The starting design was a nanobody of 120 residues directed at a Roadblock/LAMTOR2 domain-containing protein from a Candidatus Lokiarchaeota archaeon. All structures and effects on binding described here were inferred from computational predictions, not measured.

Target sequence: MKDVINSTQICNFLDDVEHNFPNFVAAVISDSDGLPIGSKIPKGFQYQENILALEAITREKGFLENSNYIKVKVALNEDKSVRLLLLLNKPKNYLNGFKNLKRIVQRQMLF

Starting nanobody: QVQLQESGGGLVQAGGSLRLSCAASGSISSILYAGWYRQAPGKEREQVAGILSSGRTYYADSVKGRFTISRDNDTVYLQMNSLKPEDTAVYYCAALIVRSGGGGPRSWYWGQGTQVTVSS

Here is the predicted structure of the unmutated complex.
Amino acid sequence: MKDVINSTQICNFLDDVEHNFPNFVAAVISDSDGLPIGSKIPKGFQYQENILALEAITREKGFLENSNYIKVKVALNEDKSVRLLLLLNKPKNYLNGFKNLKRIVQRQMLF
Amino acid sequence: QVQLQESGGGLVQAGGSLRLSCAASGSISSILYAGWYRQAPGKEREQVAGILSSGRTYYADSVKGRFTISRDNDTVYLQMNSLKPEDTAVYYCAALIVRSGGGGPRSWYWGQGTQVTVSS
């Protein structure tokens, strides 16, 4: 039986993600129904947590389609029932962040 | 193939009420989320209210206690009470929909908008 995930563990995971992207703007973790599980969003951000959670599970014609953000969408578990949306400003160089994100996702046991 | 059709907009005096409807039609397997958004002249589009397939609702602080979102199958409603001149805007229905046919991509759809005008 998988233990209940607490908010501290989710915050630590999101902090780790943030540390690997100097151009980090926001992140939201969503279940398969679009319900937010956790987030790291700047105060006064243009998009609300619930919309970002739905964007995390959106495949086409996204709500943020016309935004200037890079939208990274990653499954966090094998059955893809938990997904991360990561919003980044457009940087000159972000290749190392993506390599580190893949490693962070592969090594976590929260989901 | 999927279309959202709004109705129920119009002109109303301050303190009055309107009920907006958004009917989704076409090849729909499920509606994961539906919501109402509004845009006043010179302002950015803002979320007014939303409802998940679970029934969980969301409201902007400016409309809490006055507006109620609800859903009946493929139709989403926004009951707007105690209307104020600052509620004047074009109201858009938007929904995150899975099309019929299994494995259809989750996509956002928008209506064309309906004008709500609240006179003082």

Numbering runs sequentially along each chain rather than by an antibody scheme. The nanobody's Y33, Y37, Q47 and L96 covered a hydrophobic patch formed by the target's helical I51, L54 and I57 and loop residue F63. In CDR2, L52 and R56 rested on target L35, and Y58 on target N50. CDR3 residues 105 to 108 ran along the target loop from T58 to F63, making backbone hydrogen bonds, and framework W110 also met target F63.

## Variant 1: CDR3

W108R was predicted to boost binding. The tryptophan had lain across target L54, T58 and K61 to F63, with a hydrogen bond to T58. Arginine gave up L54 and T58 but kept the rest, including a backbone bond to K61. It added a hydrogen bond to the target's G62 backbone and a salt bridge to E65, which probably outweighed the lost aromatic surface. This variant became the running best.

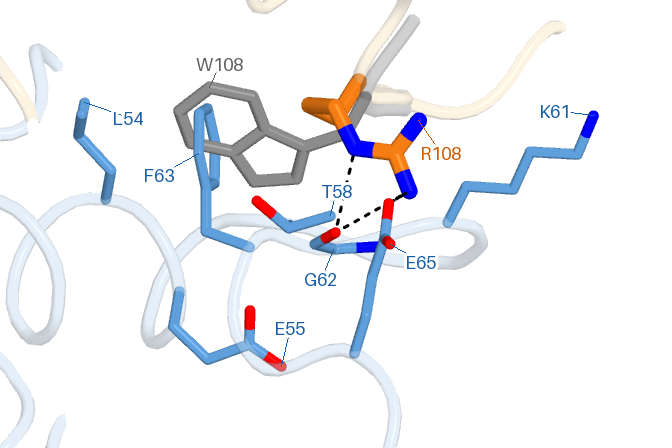
W108R, with the old side chain in gray, the new one in orange, and target residues including K61, G62, F63 and E65 in blue. The close-ups each come from a single predicted structure, whose polar contacts are dashed; the description keeps to bonds found in a majority of the models.

## Variant 2: all three CDRs

With L32K/Y58F/P105S, predicted binding was stronger. Nanobody L32 had only grazed the target, whereas lysine formed a salt bridge with target D33. Serine at 105 hydrogen-bonded to target E60, where proline had simply rested against R59 and E60. Phenylalanine kept tyrosine's contact with target N50. Either new polar interaction may have helped, and all three mutations were carried forward.

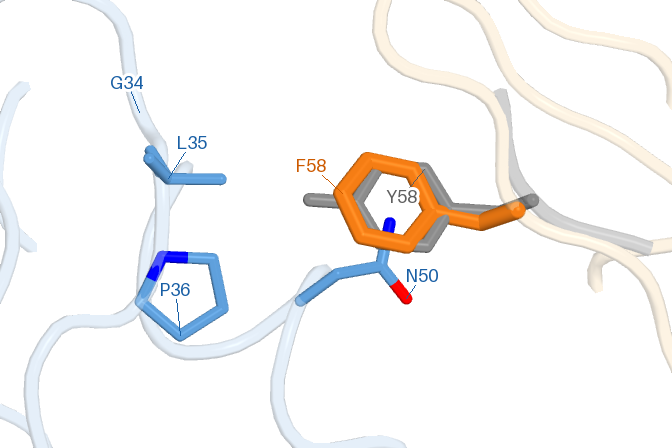
Y58F beside target L35, P36 and N50.

## Variant 3: CDR3

R106D was predicted to be neutral. The arginine had hydrogen-bonded to the target backbone at I57, R59 and E60, but sat near the like charges of target R59 and R83. Aspartate removed that repulsion and still bonded to the R59 and E60 backbone, while the I57 bond and nanobody K32's salt bridge disappeared. Gains and losses may have cancelled, and the running best was unchanged.

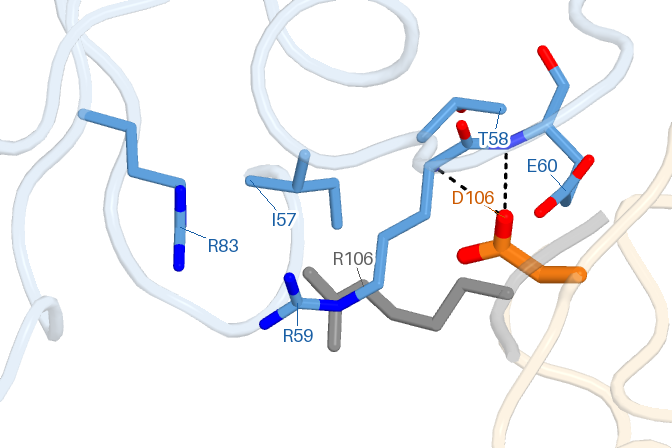
R106D with target I57 to E60 and R83.

## Variant 4: CDR2 and CDR3

Computed binding fell sharply with L52I/S53V/R108Y, and the complex could not be modelled reliably. Nanobody L52 had touched target G34 and L35, while S53 hardly reached D33. Tyrosine at 108 could not reproduce the salt bridge to target E65, a plausible but unisolated cause.

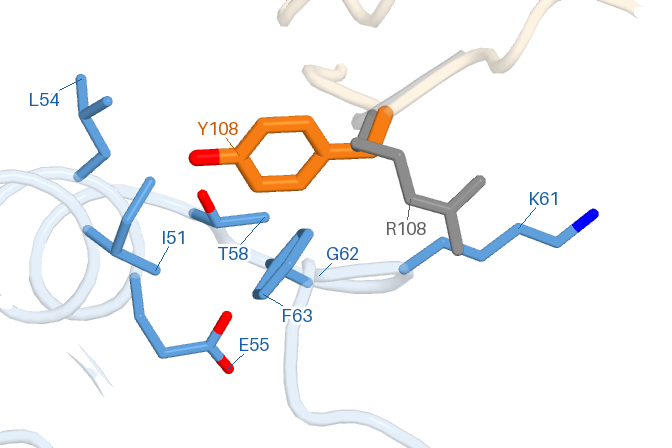
R108Y near target L54, T58, K61 and F63.

## Variant 5: CDR2 and CDR3

S54N/R106D/S107K left predicted binding about the same and was not kept. Position 54, previously free, gained a hydrogen bond to target D33, but nanobody K32 lost its salt bridge to that residue. Lysine at 107 lay against target K61, and the K61 backbone bond passed from nanobody S107 to D106. The interactions seemed mostly to have been redistributed.

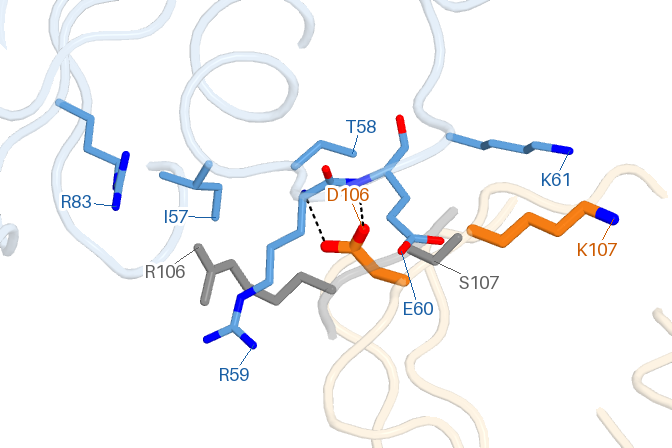
R106D/S107K along target I57 to K61, with R83.

## Variant 6: CDR3

R106Y was predicted to diminish binding greatly. Tyrosine only skimmed target I57 to K61 and made none of arginine's hydrogen bonds. A rigid ring apparently fitted poorly against this stretch of exposed backbone.

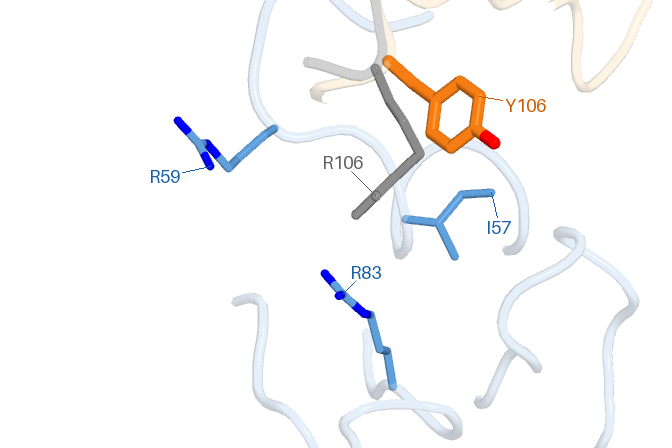
R106Y near target I57, R59 and R83.

## Variant 7: CDR3

R106L made predicted binding weaker. Leucine touched target I57 but also lost the backbone hydrogen bonds. Since aspartate had been tolerated, the position seemed to depend on those bonds more than on positive charge or hydrophobic bulk.

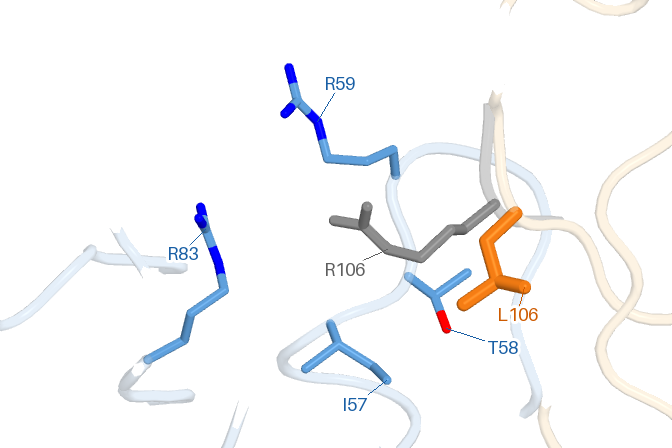
R106L with target I57, T58, R59 and R83.

## Variant 8: all three CDRs

S30A/K32I/R56D/R108W was predicted to be strongly deleterious, leaving no dependable binding pose. Nanobody S30 had been off the interface, but K32 and R108 had paired with target D33 and E65, and both charges were removed. Aspartate also replaced an arginine that had leaned on hydrophobic target L35. Any of these last three mutations could have contributed.

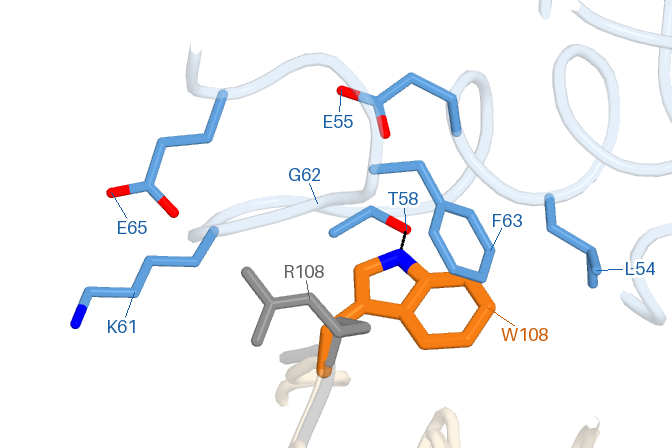
R108W beside target K61, G62, F63 and E65.

## Variant 9: CDR2

With L52F alone, computed binding went down steeply. Phenylalanine kept leucine's contacts with target G34 and L35 and reached L54 as well, while nanobody Q47 lost its hydrogen bond to target Q48. These contacts did not explain so large a drop, though the ring may have crowded the site.

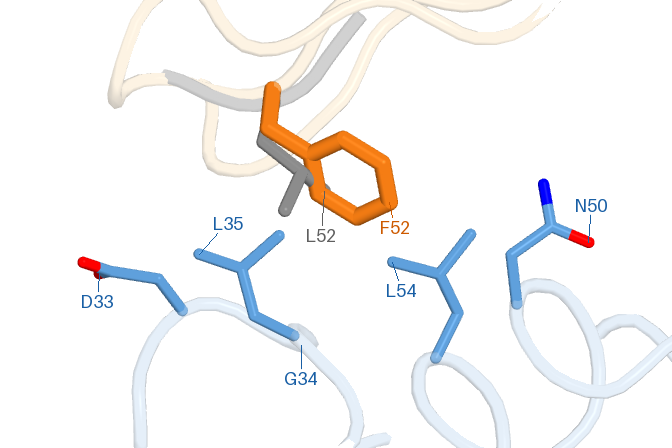
L52F among target G34, L35, N50 and L54.

## Variant 10: CDR2 and CDR3

Computed binding went up with R56H/I97V/R106D/S107K. Histidine kept arginine's contact with target L35, and position 97 remained off the interface. D106 hydrogen-bonded to the target backbone from R59 to K61, and K107 lay against K61. Nanobody F58 gained contact with target L35, and A94 and W110 with target F63, although K32 lost its salt bridge.

R106D/S107K had been neutral alongside S54N, so the difference may have come from R56H, I97V or the absence of S54N. All four mutations entered the running best.

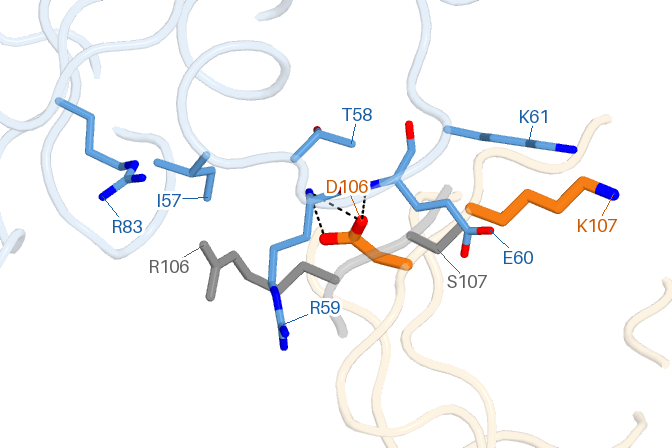
R106D/S107K against target T58, R59, E60 and K61.

## Variant 11: CDR1 and CDR3

Y33W/D106N/K107P gave much weaker predicted binding. Tryptophan retained tyrosine's contacts with target L54 and F63, but the nanobody shifted. N106 bonded to the target's I57 backbone instead of R59 to K61, and P107 scarcely met the loop. Proline lacks a backbone NH and restricts the chain, so it may have disturbed this pairing.

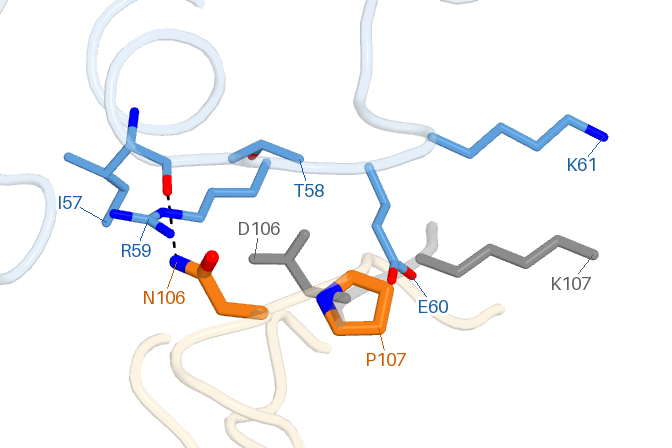
D106N/K107P beside target I57 to K61.

## Variant 12: CDR3

A95L/R99N/G104A/D106N was predicted to diminish binding. Leucine at 95 made no lasting contact, and alanine at 104 only brushed the target. Asparagine at 99 lost the salt bridge to target E60, while N106 bonded to the backbone of target I57 and R59 but not E60 or K61. A looser hold on this loop was a likely cause, and the return of nanobody K32's salt bridge did not compensate.

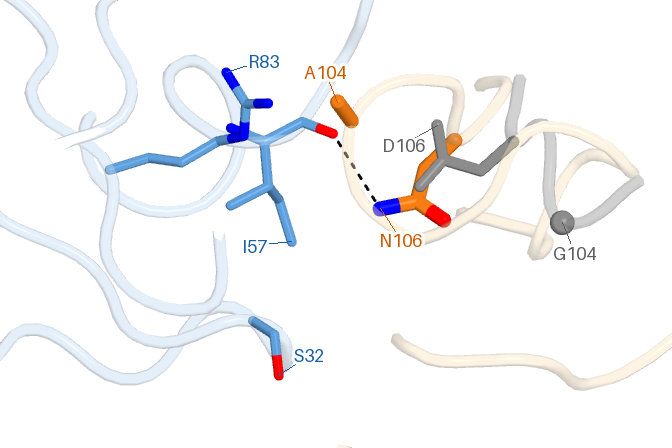
G104A/D106N near target S32, I57 and R83, with the earlier nanobody laid onto the new pose.

## Variant 13: CDR1 and CDR3

For K32S/G104L/D106Y/R108N, computed binding went far down, and no trustworthy pose emerged. Nanobody K32 and G104 had been marginal contacts, whereas D106 and R108 had held the target loop. Tyrosine at 106 had already been costly alone, and asparagine at 108 could not form a salt bridge with target E65.

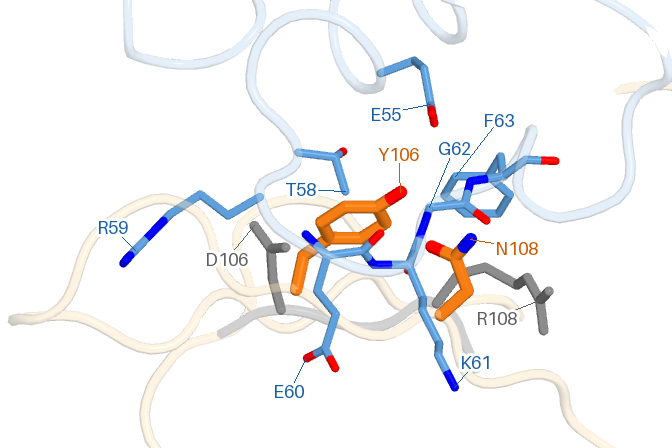
D106Y/R108N laid onto the earlier design's pose, along target T58 to F63.

## Variant 14: all three CDRs

Y33L/F58V/L96A/D106N was predicted to be highly deleterious, and the nanobody found no convincing placement. Smaller side chains replaced Y33, which had covered target L54 and F63, F58, which had covered target L35, P36 and N50, and the lightly touching L96. Lost hydrophobic coverage may have compounded the removal of D106.

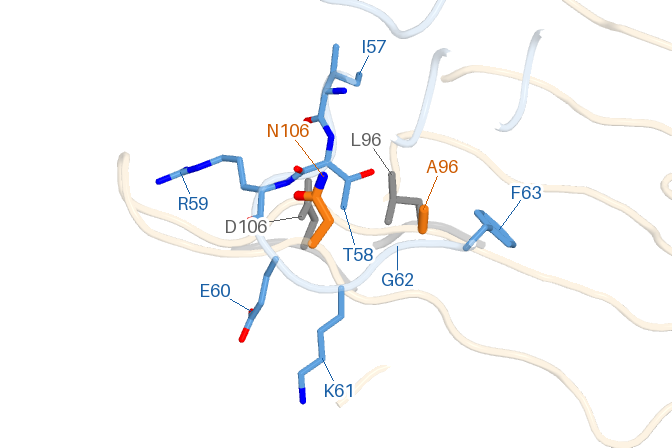
L96A/D106N laid onto the earlier design's pose, near target I57 to F63.

## Variant 15: CDR2

Predicted binding was far weaker with L52Y. Tyrosine kept leucine's contact with target L35, reached G34 and L54, and hydrogen-bonded to the G34 backbone. However, nanobody F58 lost target L35 and P36, and D106 lost its bond to target K61. As with phenylalanine, the ring seemed too bulky to fit without disturbing other contacts.

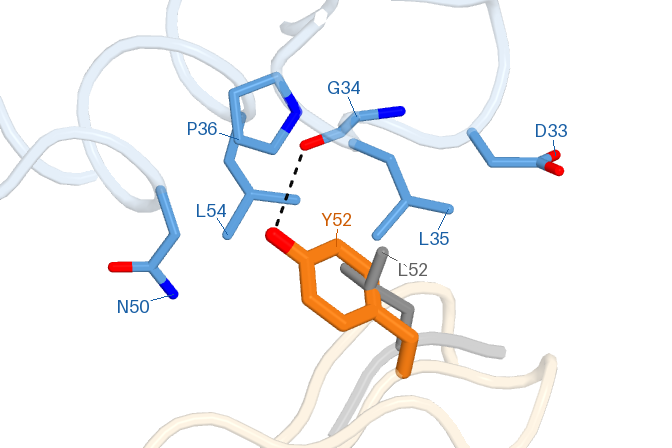
L52Y with target G34, L35, P36 and L54.

## Variant 16: CDR2 and CDR3

F58G/G103D/K107L lowered computed binding drastically, and the docking became uncertain. Glycine removed the ring that had covered target L35, P36 and N50, perhaps the main loss. Nanobody G103 had made no regular contact and K107 had lain against target K61, but their effects could not be separated.

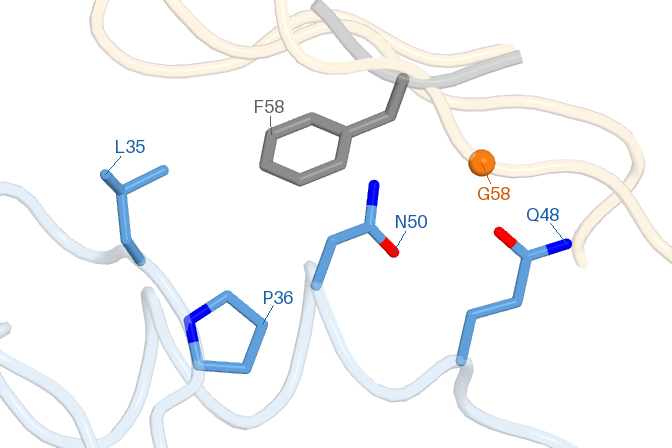
F58G opposite target L35, P36, Q48 and N50.

## Variant 17: CDR3

L96V was predicted to be deleterious. Leucine had lightly touched target L54, T58 and K61 to F63, whereas valine settled against F63. Nanobody D106 also lost its backbone bond to target K61. The longer leucine may have supported the pairing of the two loops despite its faint contacts.

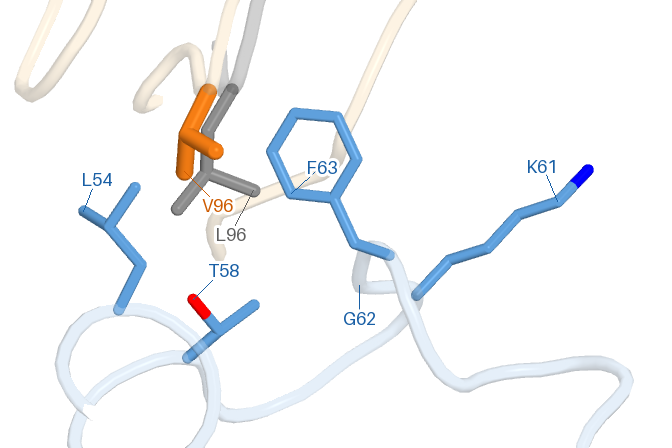
L96V near target L54, T58, K61 and F63.

## Variant 18: CDR3

A95P/R99I/S105K was predicted to diminish binding severely. Isoleucine abolished nanobody R99's salt bridge to target E60. Lysine at 105 touched E60 but neither kept serine's hydrogen bond nor formed a salt bridge. Proline at 95 made no stable contact and may have distorted the base of CDR3.

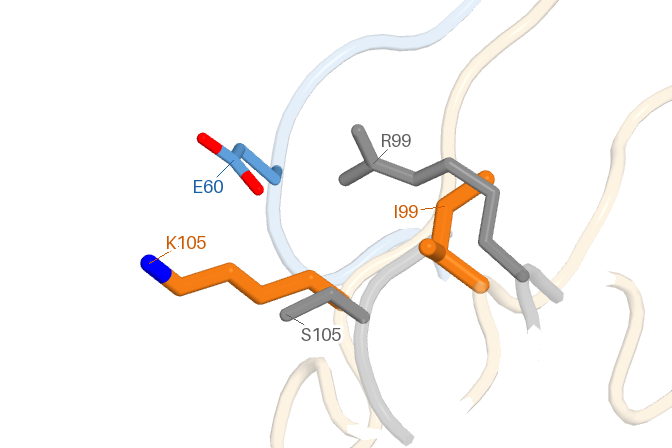
R99I/S105K around target E60.

## Variant 19: CDR3

With S105T, computed binding was essentially unchanged, and serine was retained. Threonine still touched target E60 but lost the hydrogen bond, suggesting that this bond mattered little by itself.

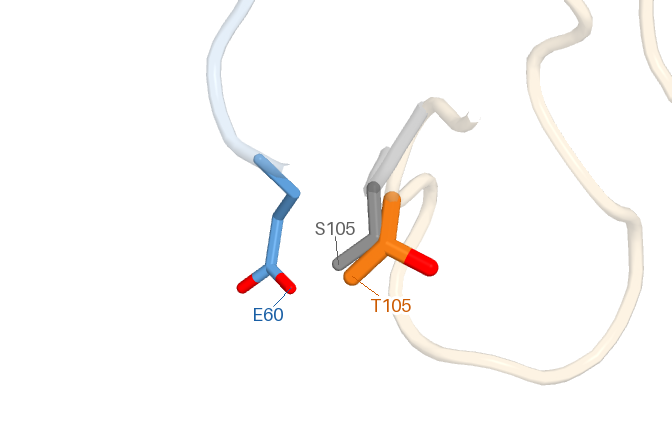
S105T beside target E60.

## The final design

Variant 10 was the best overall, with a confidently modelled interface and much stronger predicted binding than the start. It carried L32K/R56H/Y58F/I97V/P105S/R106D/S107K/W108R.

Final nanobody: QVQLQESGGGLVQAGGSLRLSCAASGSISSIKYAGWYRQAPGKEREQVAGILSSGHTFYADSVKGRFTISRDNDTVYLQMNSLKPEDTAVYYCAALVVRSGGGGSDKRYWGQGTQVTVSS

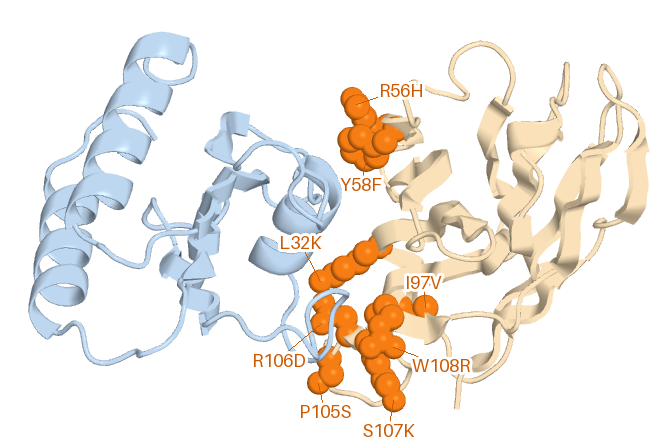
The whole final complex, with the target in pale blue, the nanobody in pale orange and side chains that differ from the start as orange spheres.

The predictions favored a CDR3 hydrogen-bonded to the backbone of target R59 to K61, with arginines at the flanking acidic residues. Nanobody R108, paired with target E65, was the only mutation predicted to be beneficial on its own. R99 paired with target E60, though its value was never isolated. Position 106 accepted aspartate or arginine, and position 105 serine or threonine.

They also favored closely fitted hydrophobic coverage: nanobody Y33 over target L54 and F63, Y37, A94 and W110 around F63, and leucine at 96. Target L35 was best served by leucine at 52, with histidine at 56 and phenylalanine at 58 alongside.

The predictions argued against aromatic rings at 52, tyrosine or leucine at 106, and valine at 96. Shrinking F58, replacing R99, placing asparagine at 106 or introducing proline at 95 or 107 also accompanied weaker predicted binding, but only in combinations, so those cautions are less certain.